# Minibinder design against an IrrE N-terminal-like domain-containing protein

The target was an IrrE N-terminal-like domain-containing protein from Candidatus Moranbacteria.

Target sequence: MYSYRSTIGLFIQPYFFMEIYFEYNDESVRRSIDILRPFLPGIPESMHFRYPEELLAGKDNSSVIENDDHLYDASNMKNALAYLWREKRNVLSNALVAYCEKGGISLYEEYSCAMTFYGPYGFYELPCNIFLNVAMGKDVEFLFETMLHELLHIVLNNQLENLPYVEREKMVDNTFVKIWGDEFPSYEKQLFE

Starting binder: DEEEAEKLLEEILRFIDYVKKNSGKPDSRYAERFIDSWLREIKNEFDKESVKKIEKIIYPKLN

The two are predicted to dock like this:
Amino acid sequence: MYSYRSTIGLFIQPYFFMEIYFEYNDESVRRSIDILRPFLPGIPESMHFRYPEELLAGKDNSSVIENDDHLYDASNMKNALAYLWREKRNVLSNALVAYCEKGGISLYEEYSCAMTFYGPYGFYELPCNIFLNVAMGKDVEFLFETMLHELLHIVLNNQLENLPYVEREKMVDNTFVKIWGDEFPSYEKQLFE
Amino acid sequence: DEEEAEKLLEEILRFIDYVKKNSGKPDSRYAERFIDSWLREIKNEFDKESVKKIEKIIYPKLN
């Protein structure tokens, strides 16, 4: 209920529910490509992230996006993820809000989760945008857990900023299990030595 | 196969070097999202001993 700081601002935050809006459209896919573009020259071909040669060469991506939608049925995946969020929103949002209030962590009222065909399974753009690569054969449960993992990277950004990679991933995994472990008993924490 | 694991490790190290040489833009934390996804892939393709060897080499380079 109380935090180590003034609770007025945090208490007034929309603690009933935070929302995630699910997107699949040309603009959000193009945004995902723009985020990834600086990394593309360094990615070895054998690393099996989908990067059509037309996009690597800087060509217009409208026809490539149309073909990829047909192959991967991104609209159905978007709808399936949105359905899972609706079913679990009360439990997941309440747990996250309570954790953030206790820790004095600010939450946005709304986050976005956009489908893409490119890049890592999940990635993000601060302050509130999540991207999920639906083209890598993973089911809705894997992608939903991945979305929540990336959400924690965003929410905990200030706490993670000065940590090395291993400690950042440990903090995200530990937080996931602490607040959502009952909902995702099969969630796999990364093992670090 | 051990030879495939060694080739994959070399490719990941080259990617990490690429990101470091182009420092500041892009954000190195985005590069870590690629590493995370690649490690998830190899856990299903290689034995646990090979995966641990790769992780032991890669993790210090991400600090």
């Amino acid at each position: 209920m109380y935090s180590y700081r003034s609770t007025i601002g945090l208490f007034i935050q929309p603690y009933f529910f935070m929302e995630i809006y699910f997107e699949y459209n040309d603009e959000s896919v193009r945004r995902s490509i723009d985020i990834l573009r600086p990394f593309l020259p360094g990615i070895p071909e054998s690393m099996h992230f989908r990067y059509p040669e037309e996009l690597l060469a800087g060509k217009d991506n409208s026809s490539v996006i149309e073909n990829d939608d047909h192959l991967y049925d991104a609209s159905n995946m978007k709808n399936a993820l949105a359905y899972l969020w609706r079913e679990k929103r009360n439990v997941l949002s309440n747990a996250l809000v309570a954790y953030c209030e206790k820790g004095g962590i600010s939450l946005y009222e709304e986050y976005s989760c956009a489908m893409t065909f490119y890049g890592p399974y999940g990635f993000y753009e601060l302050p509130c945008n999540i991207f999920l690569n639906v083209a890598m054969g993973k089911d809705v449960e894997f992608l939903f857990e991945t979305m929540l993992h990336e959400l924690l990277h965003i929410v905990l950004n200030n706490q993670l900023e000065n940590l090395p990679y291993v400690e950042r991933e440990k903090m995200v995994d530990n937080t996931f299990v602490k607040i959502w472990g009952d909902e995702f008993p099969s969630y796999e924490k990364q093992l670090f030595e | 196969d051990e030879e495939e694991a060694e080739k994959l490790l070399e490719e990941i190290l080259r990617f990490i070097d690429y990101v470091k040489k182009n420092s500041g833009k892009p954000d190195s934390r985005y590069a870590e999202r690629f590493i995370d996804s690649w490690l998830r892939e190899i856990k299903n393709e290689f034995d646990k001993e090979s995966v641990k060897k790769i992780e032991k080499i890669i993790y210090p380079k991400l600090n």

All structures and binding outcomes here are computer predictions, not measurements.

Step 1. P26V was predicted to strengthen binding greatly and was kept. In the binder's loop before helix 2, valine lay against target Pro38 and Phe39, as proline had. Elsewhere, shifts included binder Trp38 reaching target Ile43, and binder Phe34 and Ser37 leaving target Phe49. Removing proline's backbone constraint may have let the helices settle better, but the contacts do not explain so large a gain.

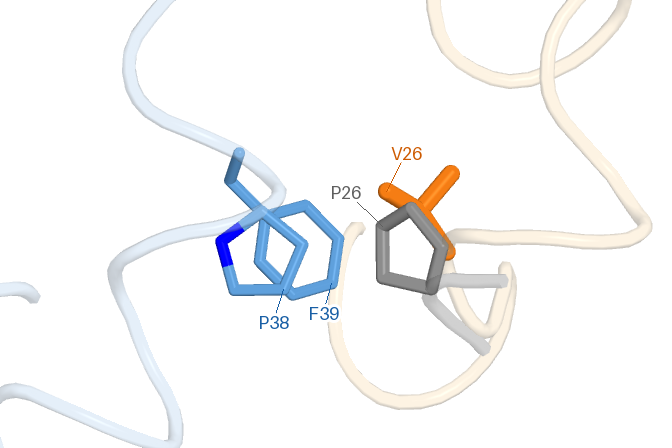
P26V beside target Pro38 and Phe39, with the old side chain gray, the new one orange and target residues blue. Dashes in these pictures mark polar contacts in a single prediction; the text counts only contacts that most of the models share.

Step 2. R29Y reduced predicted binding and was dropped. On binder helix 2, Arg29 had hydrogen-bonded to target Tyr124 and Asn157. Tyrosine bonded to the target's Glu161 backbone instead and still touched Arg168. Although the mutation removed a like-charge pairing with Arg168, the bulky ring may have fitted this polar site less well.

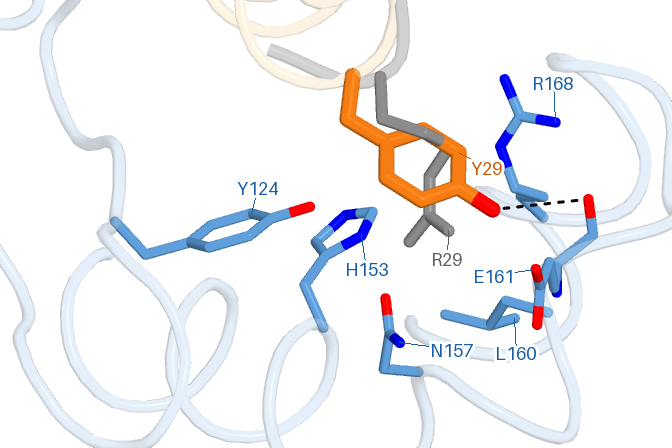
R29Y with target Tyr124, Asn157, Glu161 and Arg168.

Step 3. E32D+I35T+K52E sharply weakened predicted binding and was discarded. The variant could not be placed reliably on the target. Previously, binder Glu32 had rested on target Tyr165 and formed a salt bridge with Arg168, Ile35 had grazed Tyr165, and Lys52 on helix 3 had paired with target Glu193. Shortening one charged side chain and reversing another could have broken both bridges, though no single mutation can be blamed.

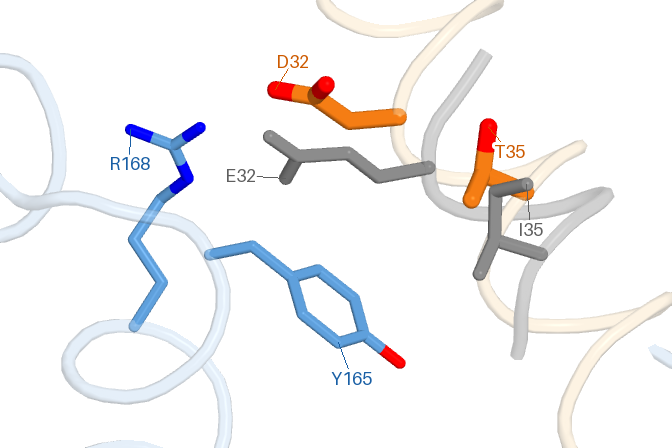
E32D and I35T laid onto the earlier design's pose, near target Tyr165 and Arg168.

Step 4. With L8F+Y30Q+N44E, predicted binding improved, and the variant became the best design so far. Phe8 on binder helix 1 covered target Met47, as leucine had. On helix 2, Gln30 still touched target Phe39 but gave up tyrosine's packing on Tyr124, and its backbone hydrogen-bond partner changed from Leu126 to Tyr124. Binder Glu44 formed a salt bridge with target Lys138, which asparagine had only brushed. Any of these could have contributed.

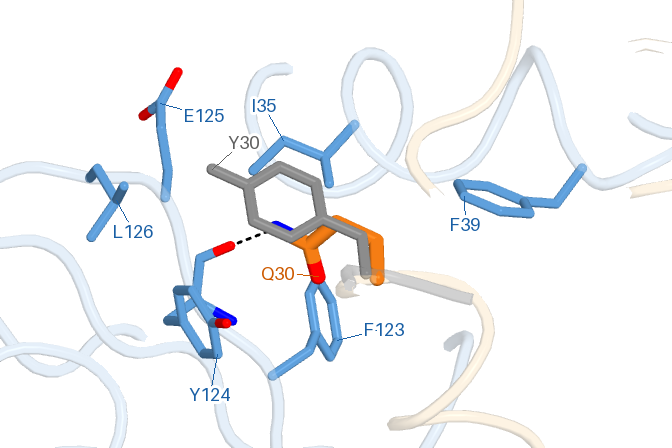
Y30Q with target Phe39, Tyr124 and Leu126.

Step 5. Y18F+V26F+E32K was predicted to weaken binding severely and was rejected. Phe18 on binder helix 1 still packed against target Phe39, Pro41 and Gly42 but lacked the hydroxyl that had bonded to the Pro38 backbone. Binder Phe26 kept valine's partners. Lys32 lost glutamate's packing on target Tyr165 and its salt bridge with Arg168. Placing a positive charge near that arginine is a plausible cause, though it was not tested alone.

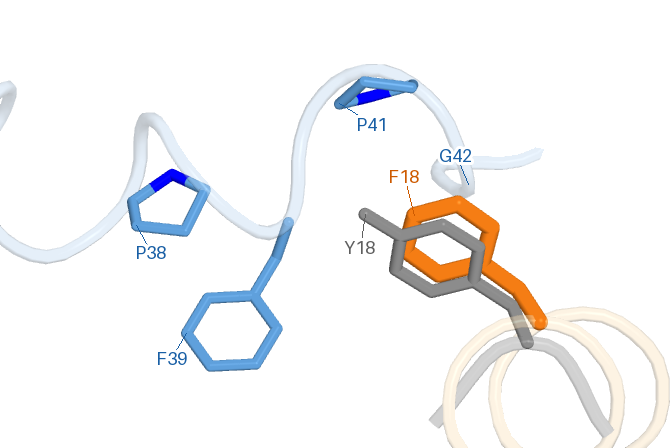
Y18F with target Pro38, Phe39, Pro41 and Gly42.

Step 6. Y18F+R29H+E41I left predicted binding about the same and was not adopted. Binder Phe18 again lost the bond to target Pro38. His29 traded hydrogen bonds with target Tyr124 and Asn157 for bonds to Arg168 and the Glu161 backbone. Ile41 on helix 2 stayed against target Tyr121 but lost glutamate's salt bridge with Arg50. Unless effects cancelled, the Tyr18 hydroxyl was dispensable, which points toward the other mutations in step 5.

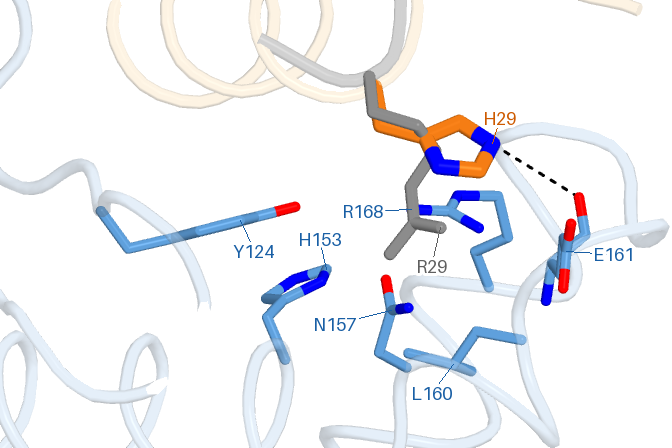
R29H with target Tyr124, Asn157, Glu161 and Arg168.

Step 7. L62Y caused a large drop in predicted binding, so leucine stayed. Near the binder's C-terminus, Leu62 had packed against target Tyr165, whereas tyrosine found no stable partner. Binder Tyr59 also lost target Phe192. The larger, more polar ring probably could not take leucine's place in this hydrophobic contact.

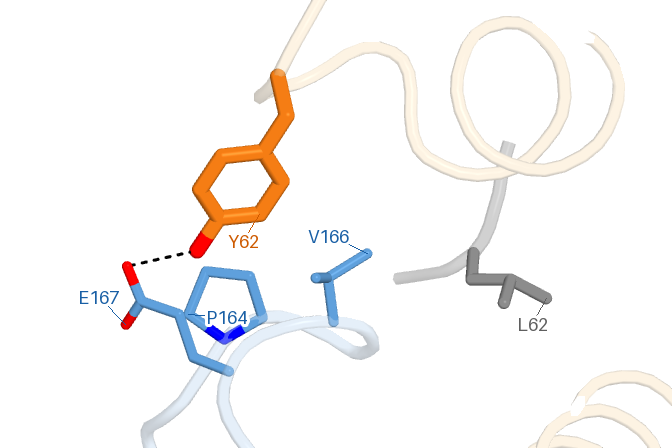
L62Y with the old binder laid onto the new pose, near target Pro164, Val166 and Glu167.

Step 8. Predicted binding was essentially unchanged by E11D, which was not kept. On binder helix 1, aspartate touched target Pro44 and hydrogen-bonded to Ser46 just as glutamate had, suggesting that either length of acidic side chain could reach.

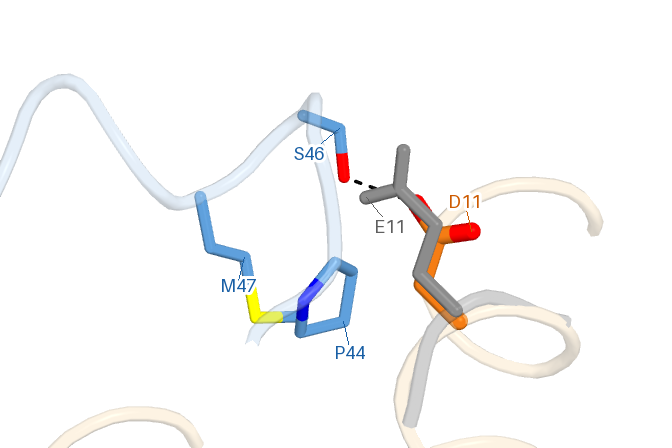
E11D with target Pro44, Ser46 and Met47.

Step 9. R40M made little difference to predicted binding and was set aside. On binder helix 2, methionine retained arginine's packing against target Tyr121 and Phe142, added Gln190, and lost the hydrogen bond to Thr146. Binder Glu41 also lost its bridge to target Arg50. A long side chain lying against the aromatic rings seemed to matter more than its charge.

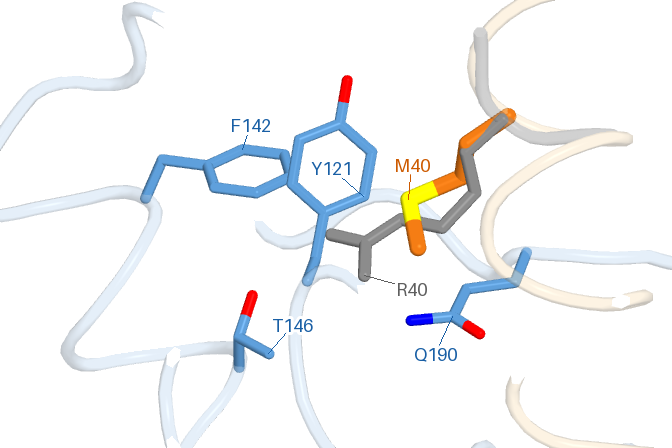
R40M with target Tyr121, Phe142, Thr146 and Gln190.

Step 10. R29Q+Q30L+E41D held predicted binding level and was not carried forward. Binder Gln29 still touched target Arg168 but lacked arginine's hydrogen bonds. Leu30 lost the bond to the target's Tyr124 backbone while packing against Phe39 and Phe123. Asp41 replaced the salt bridge to target Arg50 with a hydrogen bond to Tyr121. The lost polar contacts were apparently dispensable or compensated for.

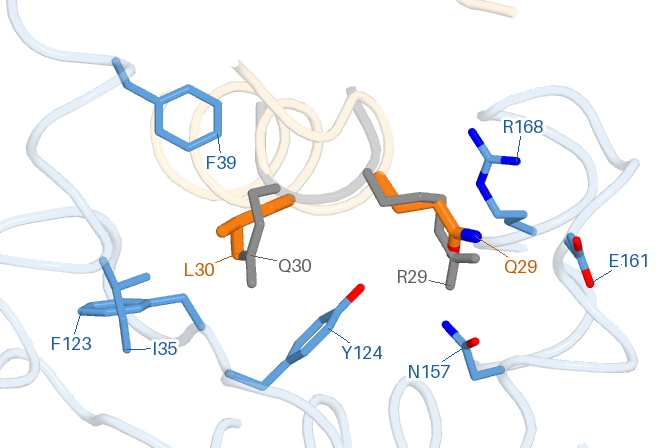
R29Q and Q30L with target Phe39, Phe123, Tyr124, Asn157 and Arg168.

Step 11. I12L was predicted to bind about as well as the best design so far, and isoleucine was retained. Neither residue at this position on binder helix 1 touched the target consistently, which probably explains why the conservative swap mattered little.

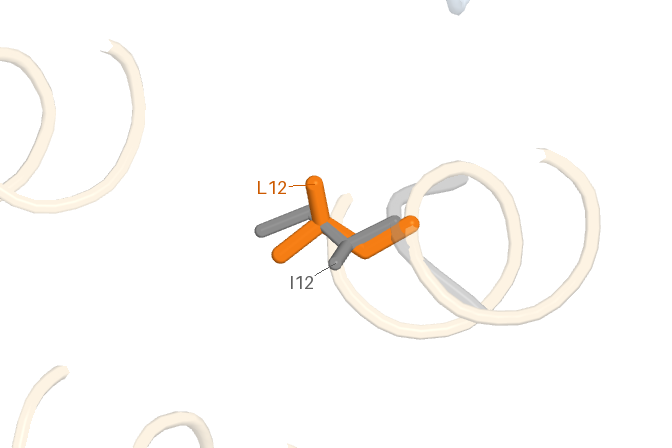
I12L, with no target residue close enough to be drawn.

Step 12. R33Y greatly reduced predicted binding and was rejected. From binder helix 2, Arg33 had formed salt bridges with target Glu150 and Glu169, hydrogen-bonded to His153, and packed against it, Pro120, Phe123 and Tyr124. Tyrosine reached only Tyr124 and His153. Binder Gln30 also lost its bond to target Tyr124. This acidic site most likely needed arginine's reach and positive charge.

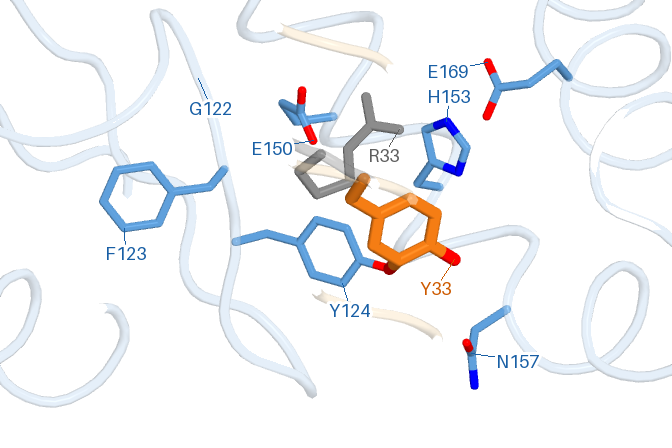
R33Y with target Phe123, Tyr124, Glu150, His153 and Glu169.

Step 13. A31I+R33Y+E41F weakened predicted binding and was also dropped. Binder Tyr33 touched target Phe123 and Tyr124, again without the salt bridges. Ile31 only skimmed target Phe39, where alanine had packed, and Phe41 left target Arg50 and Tyr121 for His48. Losing Arg33 probably drove the decline. New helix 1 contacts with target Phe39, Pro44 and Met47 may have made it milder than in step 12.

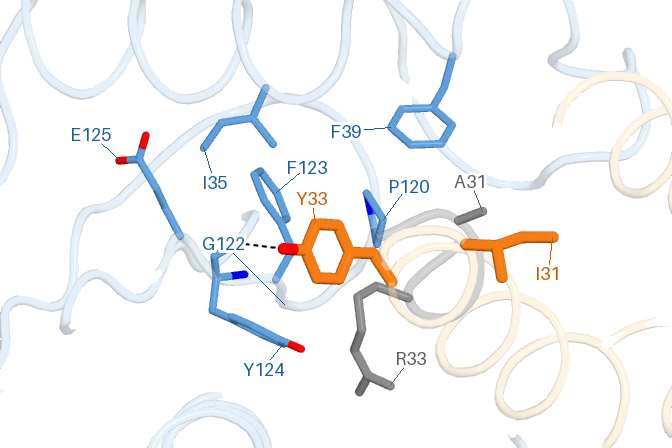
R33Y and A31I with target Phe39, Pro120, Phe123 and Tyr124.

Step 14. Predicted binding fell steeply with Y18Q+D36T+E55D, and none of these mutations was kept. Binder Gln18 lost target Pro38 and Phe39 and only grazed Pro41 and Gly42. Thr36 removed a negative charge near target Glu150 and Glu169 and hydrogen-bonded to Tyr165, while position 55 stayed clear of the target. Binder Arg33 lost some packing, and Ser37 its bond to the target's Tyr121 backbone. Since Phe18 was tolerated in step 6, losing the ring is a likely but unproven cause.

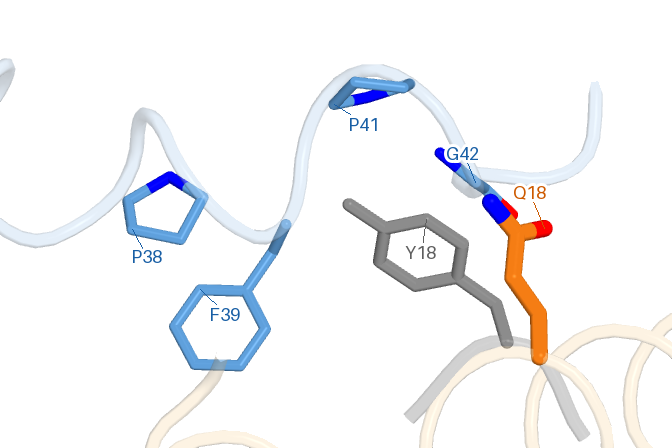
Y18Q with target Pro38, Phe39, Pro41 and Gly42.

Step 15. E44Q had no appreciable effect on predicted binding, so glutamate remained. Binder Gln44 hydrogen-bonded to target Lys138 in place of the salt bridge. The charge at position 44 was therefore probably not what drove the gain in step 4.

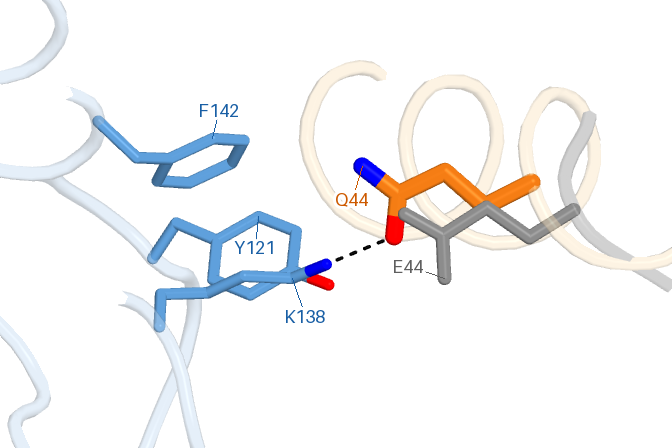
E44Q with target Tyr121, Lys138 and Phe142.

Step 16. D27S left predicted binding much as it was and was not adopted. In the binder loop, both aspartate and serine made only glancing contact with target Phe39, so there was presumably little to gain or lose.

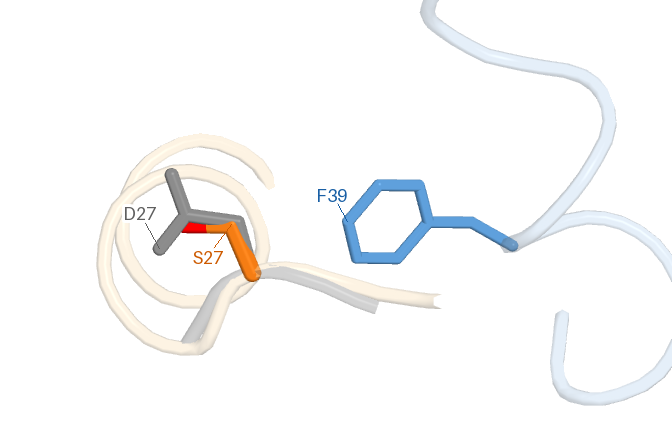
D27S beside target Phe39.

The best design overall came from step 4 and carried L8F+P26V+Y30Q+N44E. It had a confidently modelled interface and was predicted to bind far more strongly than the starting binder.

Final binder: DEEEAEKFLEEILRFIDYVKKNSGKVDSRQAERFIDSWLREIKEEFDKESVKKIEKIIYPKLN

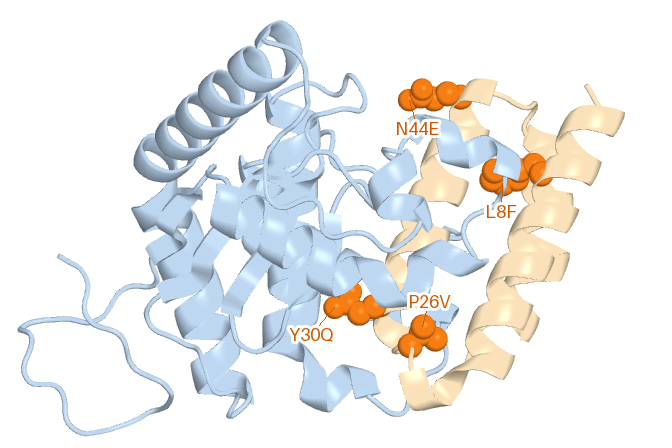
The final complex, with the target pale blue, the binder pale orange and side chains that differ from the start as orange spheres.

The predictions favor a binder that covers the target's nonpolar stretch from Pro38 to Met47. Valine was preferred to proline at binder position 26, and an aromatic ring appeared useful at 18. Phe8, Phe15, Phe34 and Trp38 also packed there, though none was varied alone. At the target's acidic Glu150 and Glu169, the predictions favor Arg33. Near target Tyr165 they favor Leu62 and, on evidence from combined mutations only, Glu32 paired with Arg168.

Binder position 11 accepted either acid, 40 a long charged or nonpolar side chain, and 44 glutamate or glutamine, while 12 and 27 tolerated small changes. The predictions argue against tyrosine at 29, 33 or 62 and, less certainly, against shortening or reversing the charge of Glu32 or removing the ring at 18.